The target is the DNA-directed RNA polymerase subunit alpha C-terminal domain-containing protein of Bacteroides fragilis.

Target sequence: MTLEQADEDIPWLTVKLLSLNLLTELNLETRIKNCLRTLGIITVEDLLRYIKRGGGMRCLSGSRNFGAKSCKTLILELEKIGVMDSDGDSQLFKYIE

Starting nanobody, numbered sequentially along the chain: QVQLVESGGGLVQAGGSLRLSCAASGSISSFNIMGWYRQAPGKERELVAAILSGGSTFYADSVKGRFTISRDNAKNTVYLQMNSLKPEDTAVYYCNFDRVSLLSGSLGSTDYWGKGTPVTVSS

Backbone model:
Amino acid sequence: MTLEQADEDIPWLTVKLLSLNLLTELNLETRIKNCLRTLGIITVEDLLRYIKRGGGMRCLSGSRNFGAKSCKTLILELEKIGVMDSDGDSQLFKYIE
Amino acid sequence: QVQLVESGGGLVQAGGSLRLSCAASGSISSFNIMGWYRQAPGKERELVAAILSGGSTFYADSVKGRFTISRDNAKNTVYLQMNSLKPEDTAVYYCNFDRVSLLSGSLGSTDYWGKGTPVTVSS
Repeated sequence: MTLEQADEDIPWLTVKLLSLNLLTELNLETRIKNCLRTLGIITVEDLLRYIKRGGGMRCLSGSRNFGAKSCKTLILELEKIGVMDSDGDSQLFKYIE
Repeated sequence: QVQLVESGGGLVQAGGSLRLSCAASGSISSFNIMGWYRQAPGKERELVAAILSGGSTFYADSVKGRFTISRDNAKNTVYLQMNSLKPEDTAVYYCNFDRVSLLSGSLGSTDYWGKGTPVTVSS
């Protein structure tokens, strides 16, 4: 069962992207994964919710273990899979409450 | 191989309620999306509701406010509470568990389907 089987009410690509597990699917350092895990961030959905509620990607860089370089690394990996642009923005934010 | 068994369907009067259950034969922790679809005679199968591993839920417009999807990871079971049922809700309801991952940078998925549980809503 694939993306082609759903009615148009729910955008399947969006749902599948939001569901992805960042900790298993992205090539991230263990330190970065542990920081995300501590913040309760496991999936793309978790990350985008955290960013939206925190007023932007920079809310992550306030952590001692998650500086500006870690933010750039995370944005790069998310850009590779079509979740974010190079500025850290995403069309998926409109599906996050 | 994970097997999914739906239950809880049947005949109900309009305005009534039913609770569907989908029990998996093994752990559901590896699935990213768990959901319910339905297919009425002569129509294509449509998504009714989905719950993501992160907890977000999505509903078809036709069921919003009436249906609620939930899960119990300890029981490896997903539920669909259907309230204020209408004759147009008549269909065979299928559960679907989807394991979504990346393969060489592209989205891939492996999904499993139940055999379906019929729901008939009489006027």

All structures and binding effects described here were computed, and only experiments could confirm them.

The first mutant carried D98→E in CDR3, where the aspartate had only grazed target K16. It was predicted to bind better and became the parent sequence. E98 formed a salt bridge with K16, probably because its extra methylene brought the carboxylate within reach of the lysine.

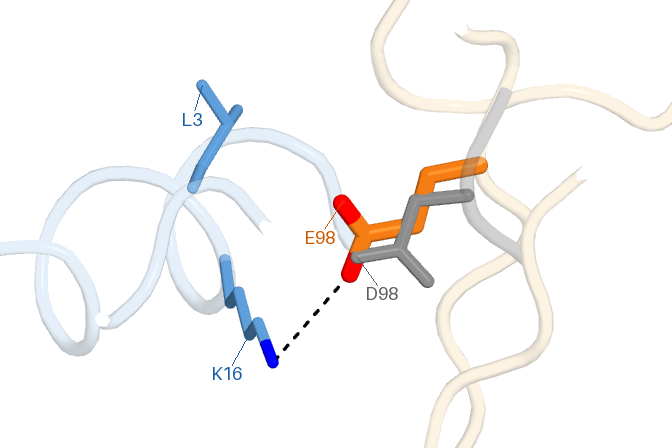
D98→E beside target L3 and K16, with the old side chain in gray, the new one in orange and target residues in blue. The close-ups each come from a single predicted structure, whose polar contacts are dashed; the discussion ignores those that don't recur across predictions.

In CDR2, G55→N replaced a glycine in marginal contact with target E45. Predicted binding was essentially unchanged, and the edit was not kept. N55 hydrogen-bonded to E45 through its backbone, an interaction that requires no particular side chain.

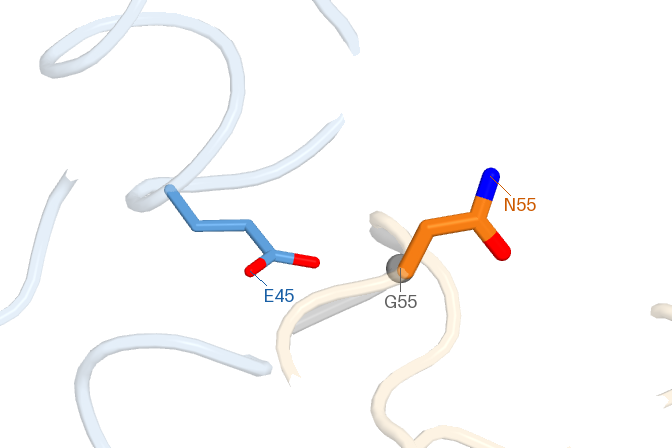
G55→N beside target E45.

I33→Y in CDR1 was combined with L107→E in CDR3. I33 had rested against target V15, K16 and S19, and L107 against target L17 and L20. This mutant underperformed in silico and was set aside. Y33 kept V15 and K16 but lost S19, and E107 made no lasting contact. The nanobody settled differently, gaining contacts from its F58 and S101 while its L52 and L102 lost some packing. A carboxylate would be a poor partner for the target's leucines, although the tyrosine's bulk may also have contributed.

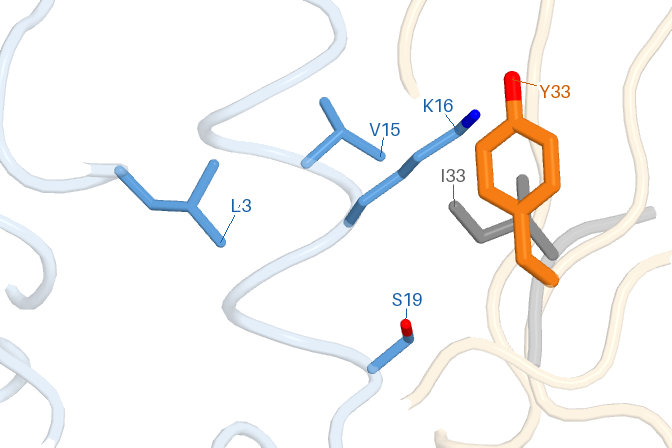
I33→Y with target L3, V15, K16 and S19.

The next mutant paired G54→I in CDR2 with L107→H. The backbone of G54 had hydrogen-bonded to target R49, and L107 lay against target L17 and L20. Predicted binding was far weaker, so neither edit was retained. The complex could not be modelled reliably, leaving the new contacts unknown. Crowding at position 54 and the loss of a hydrophobic side chain at 107 were both plausible causes.

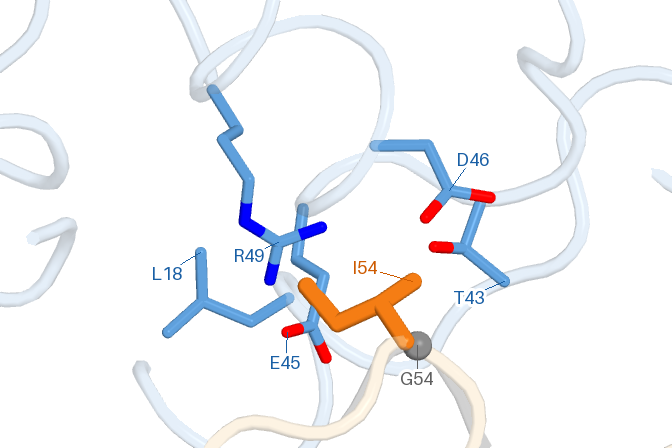
G54→I, overlaid on the parent's pose, with target L18, T43, E45, D46 and R49.

S56→T in CDR2 was tested with L103→V in CDR3. S56 had hydrogen-bonded to target E45 through both backbone and side chain, whereas L103 had no stable partner. The mutant was expected to be a stronger binder and became the parent sequence. T56 kept those bonds, packed against E45 and hydrogen-bonded to target R49, restoring contacts that serine had made in the starting design. V103 stayed clear of the target, and binder L52 lost touch with target V15. Threonine's methyl group may have steadied the hydroxyl between the two charged residues, but neither edit was tested alone.

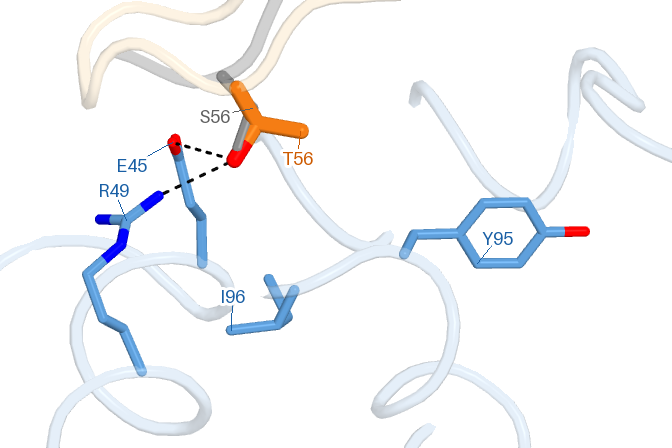
S56→T with target E45, R49, Y95 and I96.

S109→D altered a CDR3 serine that hydrogen-bonded to target K16. The edit was predicted to be very harmful and was discarded. D109 did form a salt bridge with K16, but binder L107 lost its packing against target L17, and binder L52 against target S19. With binder E98 already paired to this lysine, a second carboxylate may have added repulsion and disturbed the loop.

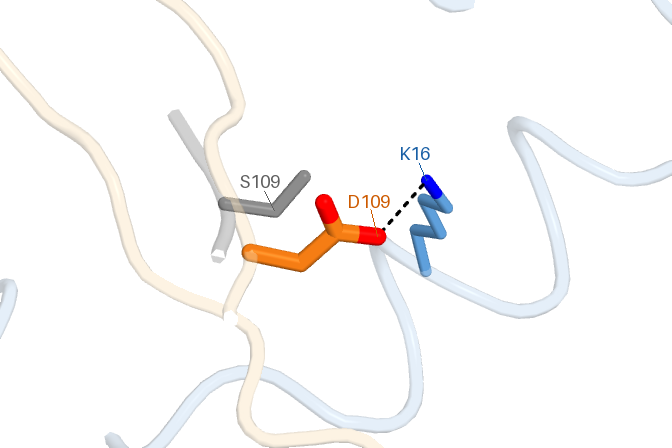
S109→D beside target K16.

T57→A shortened a CDR2 residue that had no consistent contact with the target. The mutant outperformed the parent sequence in silico and replaced it. A57 made no contact either, and binder L52 lost its packing against target S19, so the contacts did not explain the gain. An indirect effect on the neighboring binder residues T56 and F58 was possible.

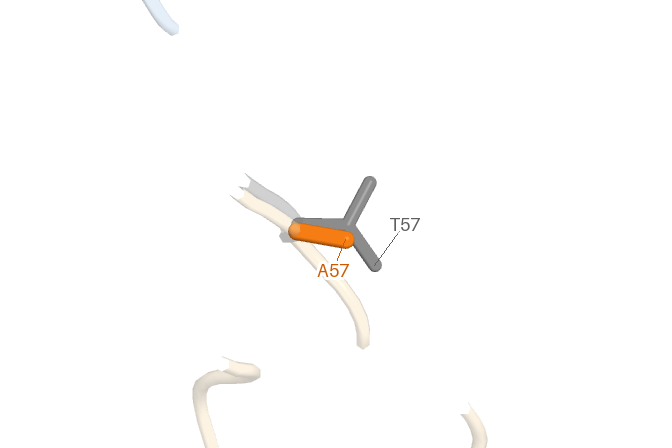
T57→A, with no target residue close enough to be drawn.

In CDR1, F31→W enlarged an aromatic residue that did not engage the target. It was predicted to be harmless but offered no gain, and the parent sequence stood. W31 also stayed out of the interface, so its larger ring apparently had nothing to bind.

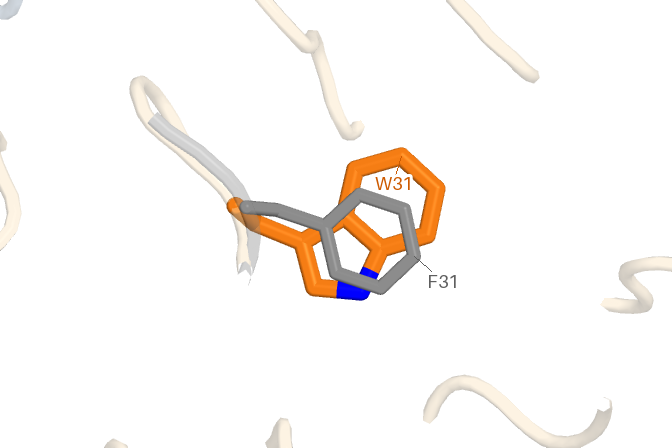
F31→W, with no target residue near enough to show.

The reversion A57→T was made together with G108→S in CDR3, both at positions without stable target contacts. This mutant was predicted to bind worse and was dropped. Neither new residue engaged the target, but binder V100 lost its contact with target L20. The earlier preference for alanine at 57 could account for the decline, leaving the effect of S108 uncertain.

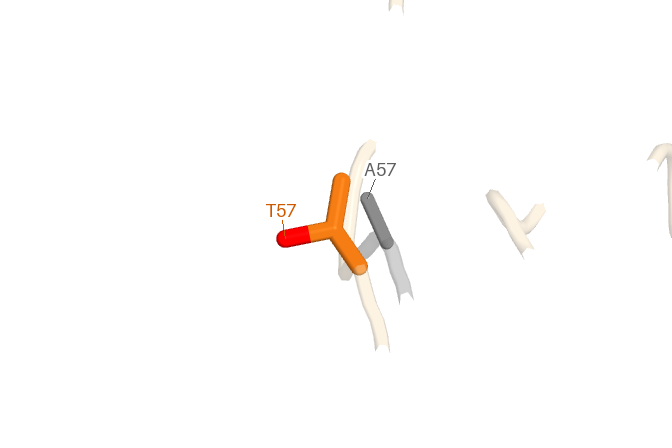
A57→T, with no target residue within drawing range.

G54→H replaced the CDR2 glycine, whose backbone now hydrogen-bonded to target E45. The mutant was expected to be a much weaker binder and was not kept. H54 only brushed target E45 and D46, and the backbone bonds from binder positions 54 and 55 to E45 disappeared. Binder F58 also lost target Y95, and binder V100 lost target L20. Consistent with the earlier mutant containing I54, this turn seemed to need glycine's small size or backbone flexibility.

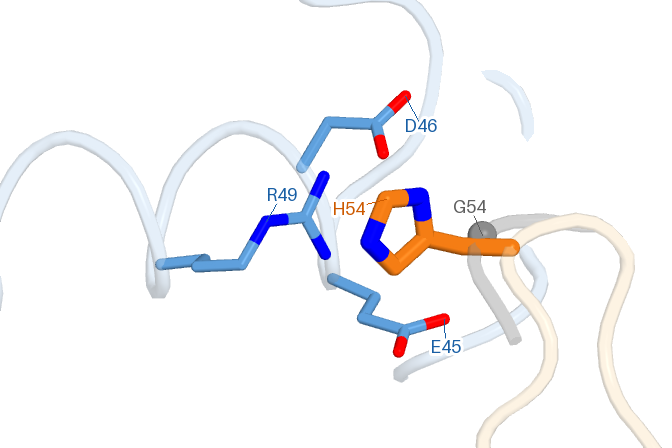
G54→H with target E45, D46 and R49.

V100→L and S101→R changed adjacent CDR3 residues. V100 had rested against target L20, while S101 lightly touched target L20 and E25. Predicted binding was weaker, and both edits were left behind. L100 lay against target K16 instead, and R101 only grazed E25, forming no salt bridge. Binder S109 lost its hydrogen bond to K16, while binder L52 regained target S19. The arginine may have added charge and bulk without finding a partner, though its effect was not isolated.

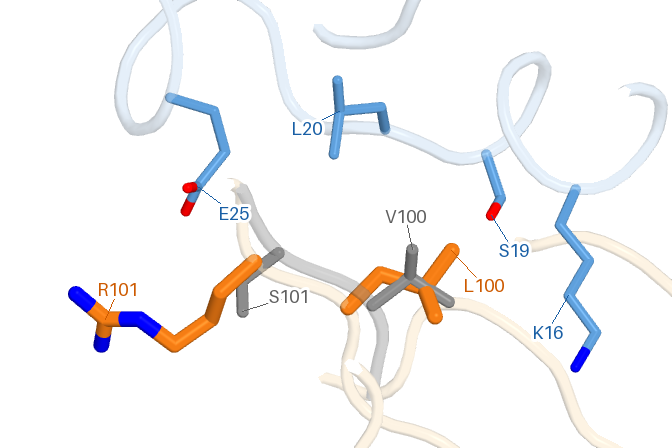
V100→L and S101→R with target K16, S19, L20 and E25.

F58→A removed a CDR2 ring that sat against target I10, V15 and Y95. The mutant underperformed by a wide margin in silico and was discarded. A58 scarcely reached I10 and V15, and the nanobody moved, losing the contacts of its V100 with target L20 and its S109 with target K16. The ring probably filled a hydrophobic patch and helped to orient the whole binder.

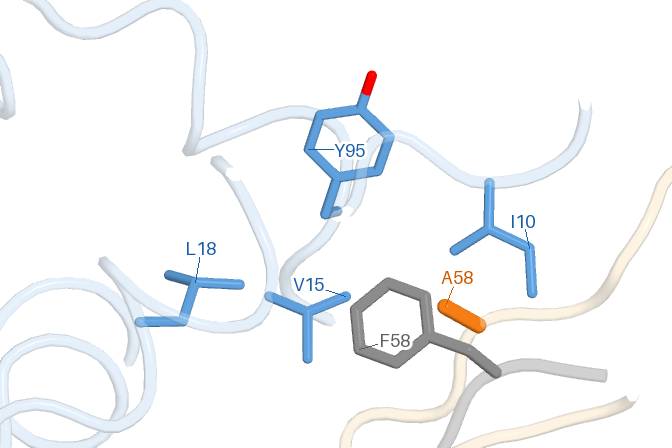
F58→A with target I10, V15, L18 and Y95.

F58→L placed an aliphatic side chain at the same site, where phenylalanine touched target I10, V15 and Y95. It was predicted to bind worse, though less severely than the alanine mutant, and F58 was retained. L58 kept I10 and V15 but missed Y95, and the binder again changed position, separating its I33 from target V15. Hydrophobic bulk apparently supplied part of what was needed, with only the ring spanning the full patch.

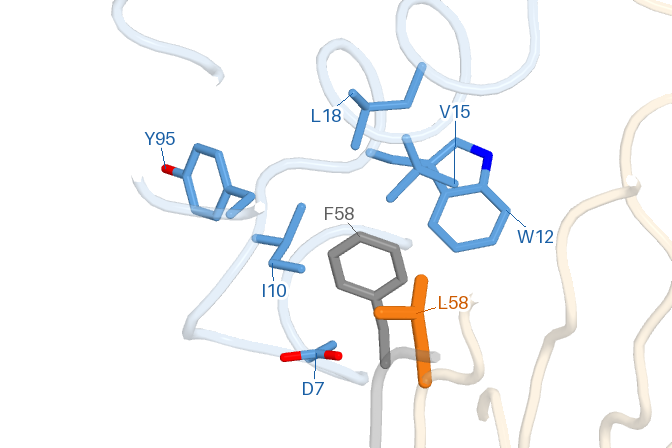
F58→L with target D7, I10, W12, V15, L18 and Y95.

T56→D put a charge where threonine had hydrogen-bonded to target E45 and R49 and packed against E45. The edit was predicted to be harmful and was not adopted. D56 kept the backbone bond to E45, formed a salt bridge with R49, touched target I96 and hydrogen-bonded to the backbone of target E97. Binder L52 also regained target S19. However, the carboxylate sat close to that of E45, and repulsion probably outweighed these gains. A neutral hydroxyl could serve both the acid and the base.

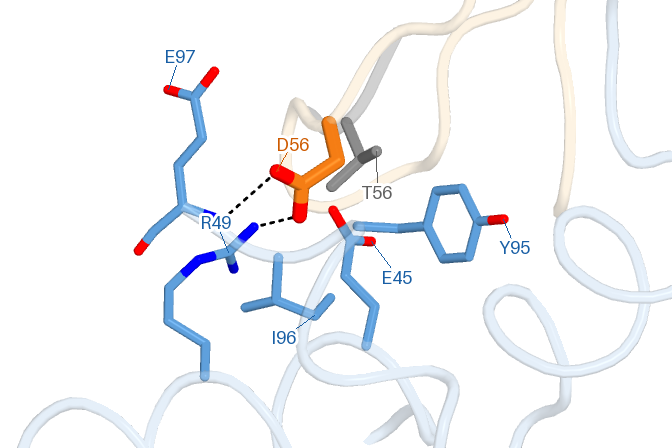
T56→D with target E45, R49, Y95, I96 and E97.

V100→I added a carbon to the CDR3 valine lying against target L20. Predicted binding was about the same, so valine stayed. Like leucine before it, I100 turned to target K16, and binder S109 lost its hydrogen bond there. Binder L102 lost packing against target E25, while binder L52 reached target S19 and the backbone of binder G54 bonded to target R49. These changes may have cancelled out, which suggested that the similar rearrangement around K16 did not by itself explain the result with L100 and R101.

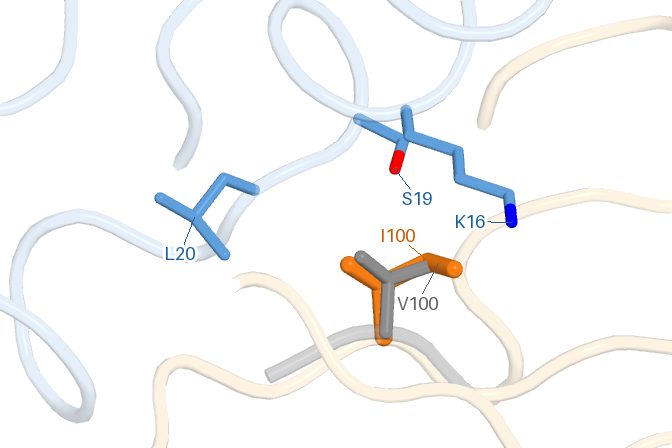
V100→I with target K16, S19 and L20.

S30→N was combined with F31→W, at CDR1 positions that both lacked a lasting target contact. The mutant performed on a par with the parent sequence in silico and was not carried forward. Neither N30 nor W31 engaged the target, which probably explained the tolerance.

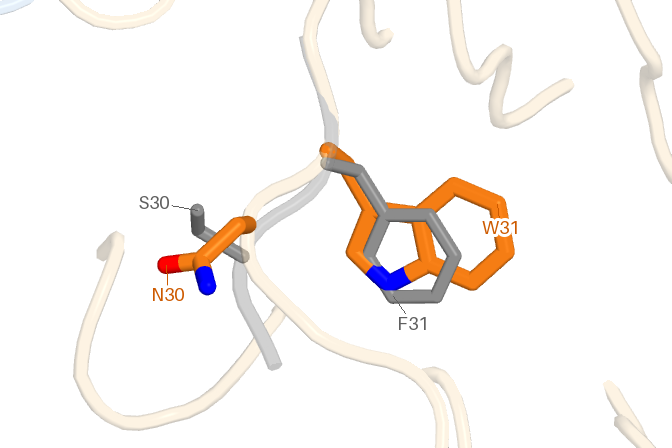
S30→N and F31→W, with no target residue close enough to appear.

The reversion E98→D shortened the CDR3 side chain that formed a salt bridge with target K16. The mutant was expected to be a weaker binder, and E98 was kept. D98 made only glancing contact with K16, the nanobody was repositioned, and its V100 lost target L20. Seen in both directions, this exchange indicated that the acid's reach mattered.

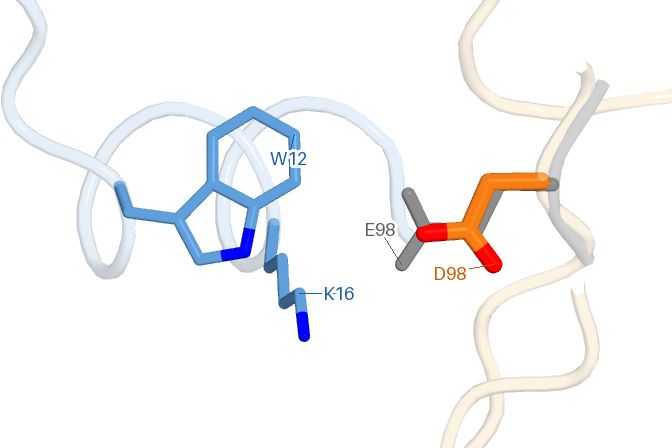
E98→D with target W12 and K16.

The best design carried S56→T, T57→A, D98→E and L103→V. It was predicted to bind far better than the starting nanobody, with a confidently modelled interface.

Final sequence: QVQLVESGGGLVQAGGSLRLSCAASGSISSFNIMGWYRQAPGKERELVAAILSGGTAFYADSVKGRFTISRDNAKNTVYLQMNSLKPEDTAVYYCNFERVSLVSGSLGSTDYWGKGTPVTVSS

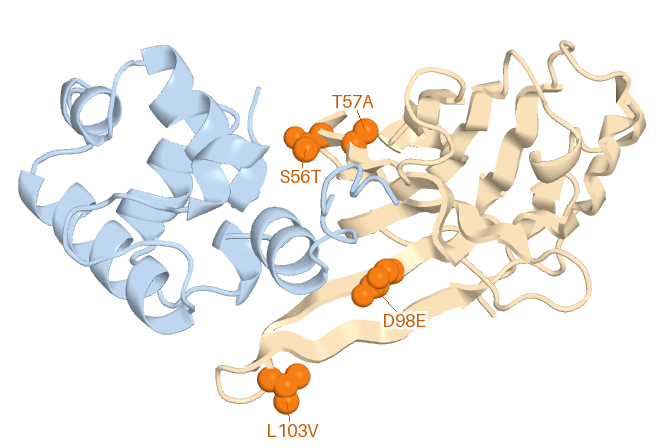
The final complex, with the target in pale blue, the binder in pale orange and side chains that differ from the start as orange spheres.

Overall, the predictions favored a binder that covered the target's hydrophobic patches and met its charges selectively. Target K16 was best served by glutamate at binder position 98 and a neutral serine at 109. Target E45 and R49 suited a hydroxyl at binder position 56, threonine in the best design, with glycine at 54 allowing the CDR2 backbone to bond to E45. Target I10, V15 and Y95 called for the aromatic ring of binder F58. Binder V100, L102 and L107 covered the surface around target L17, L20 and I81, and isoleucine was tolerated at 100. Binder N32, I33, Y37, L47 and L52 completed the interface along target I10, W12, V15, L18 and S19, though none was varied alone. Alanine was preferred at binder position 57 for reasons the contacts did not reveal.

The predictions disfavored bulk at binder position 54, smaller side chains at 58, the shorter acid at 98 and, tentatively, polar residues at 107. They also disfavored aspartate at 56 or 109, where a new salt bridge came with weaker predicted binding, probably because another acid was already nearby.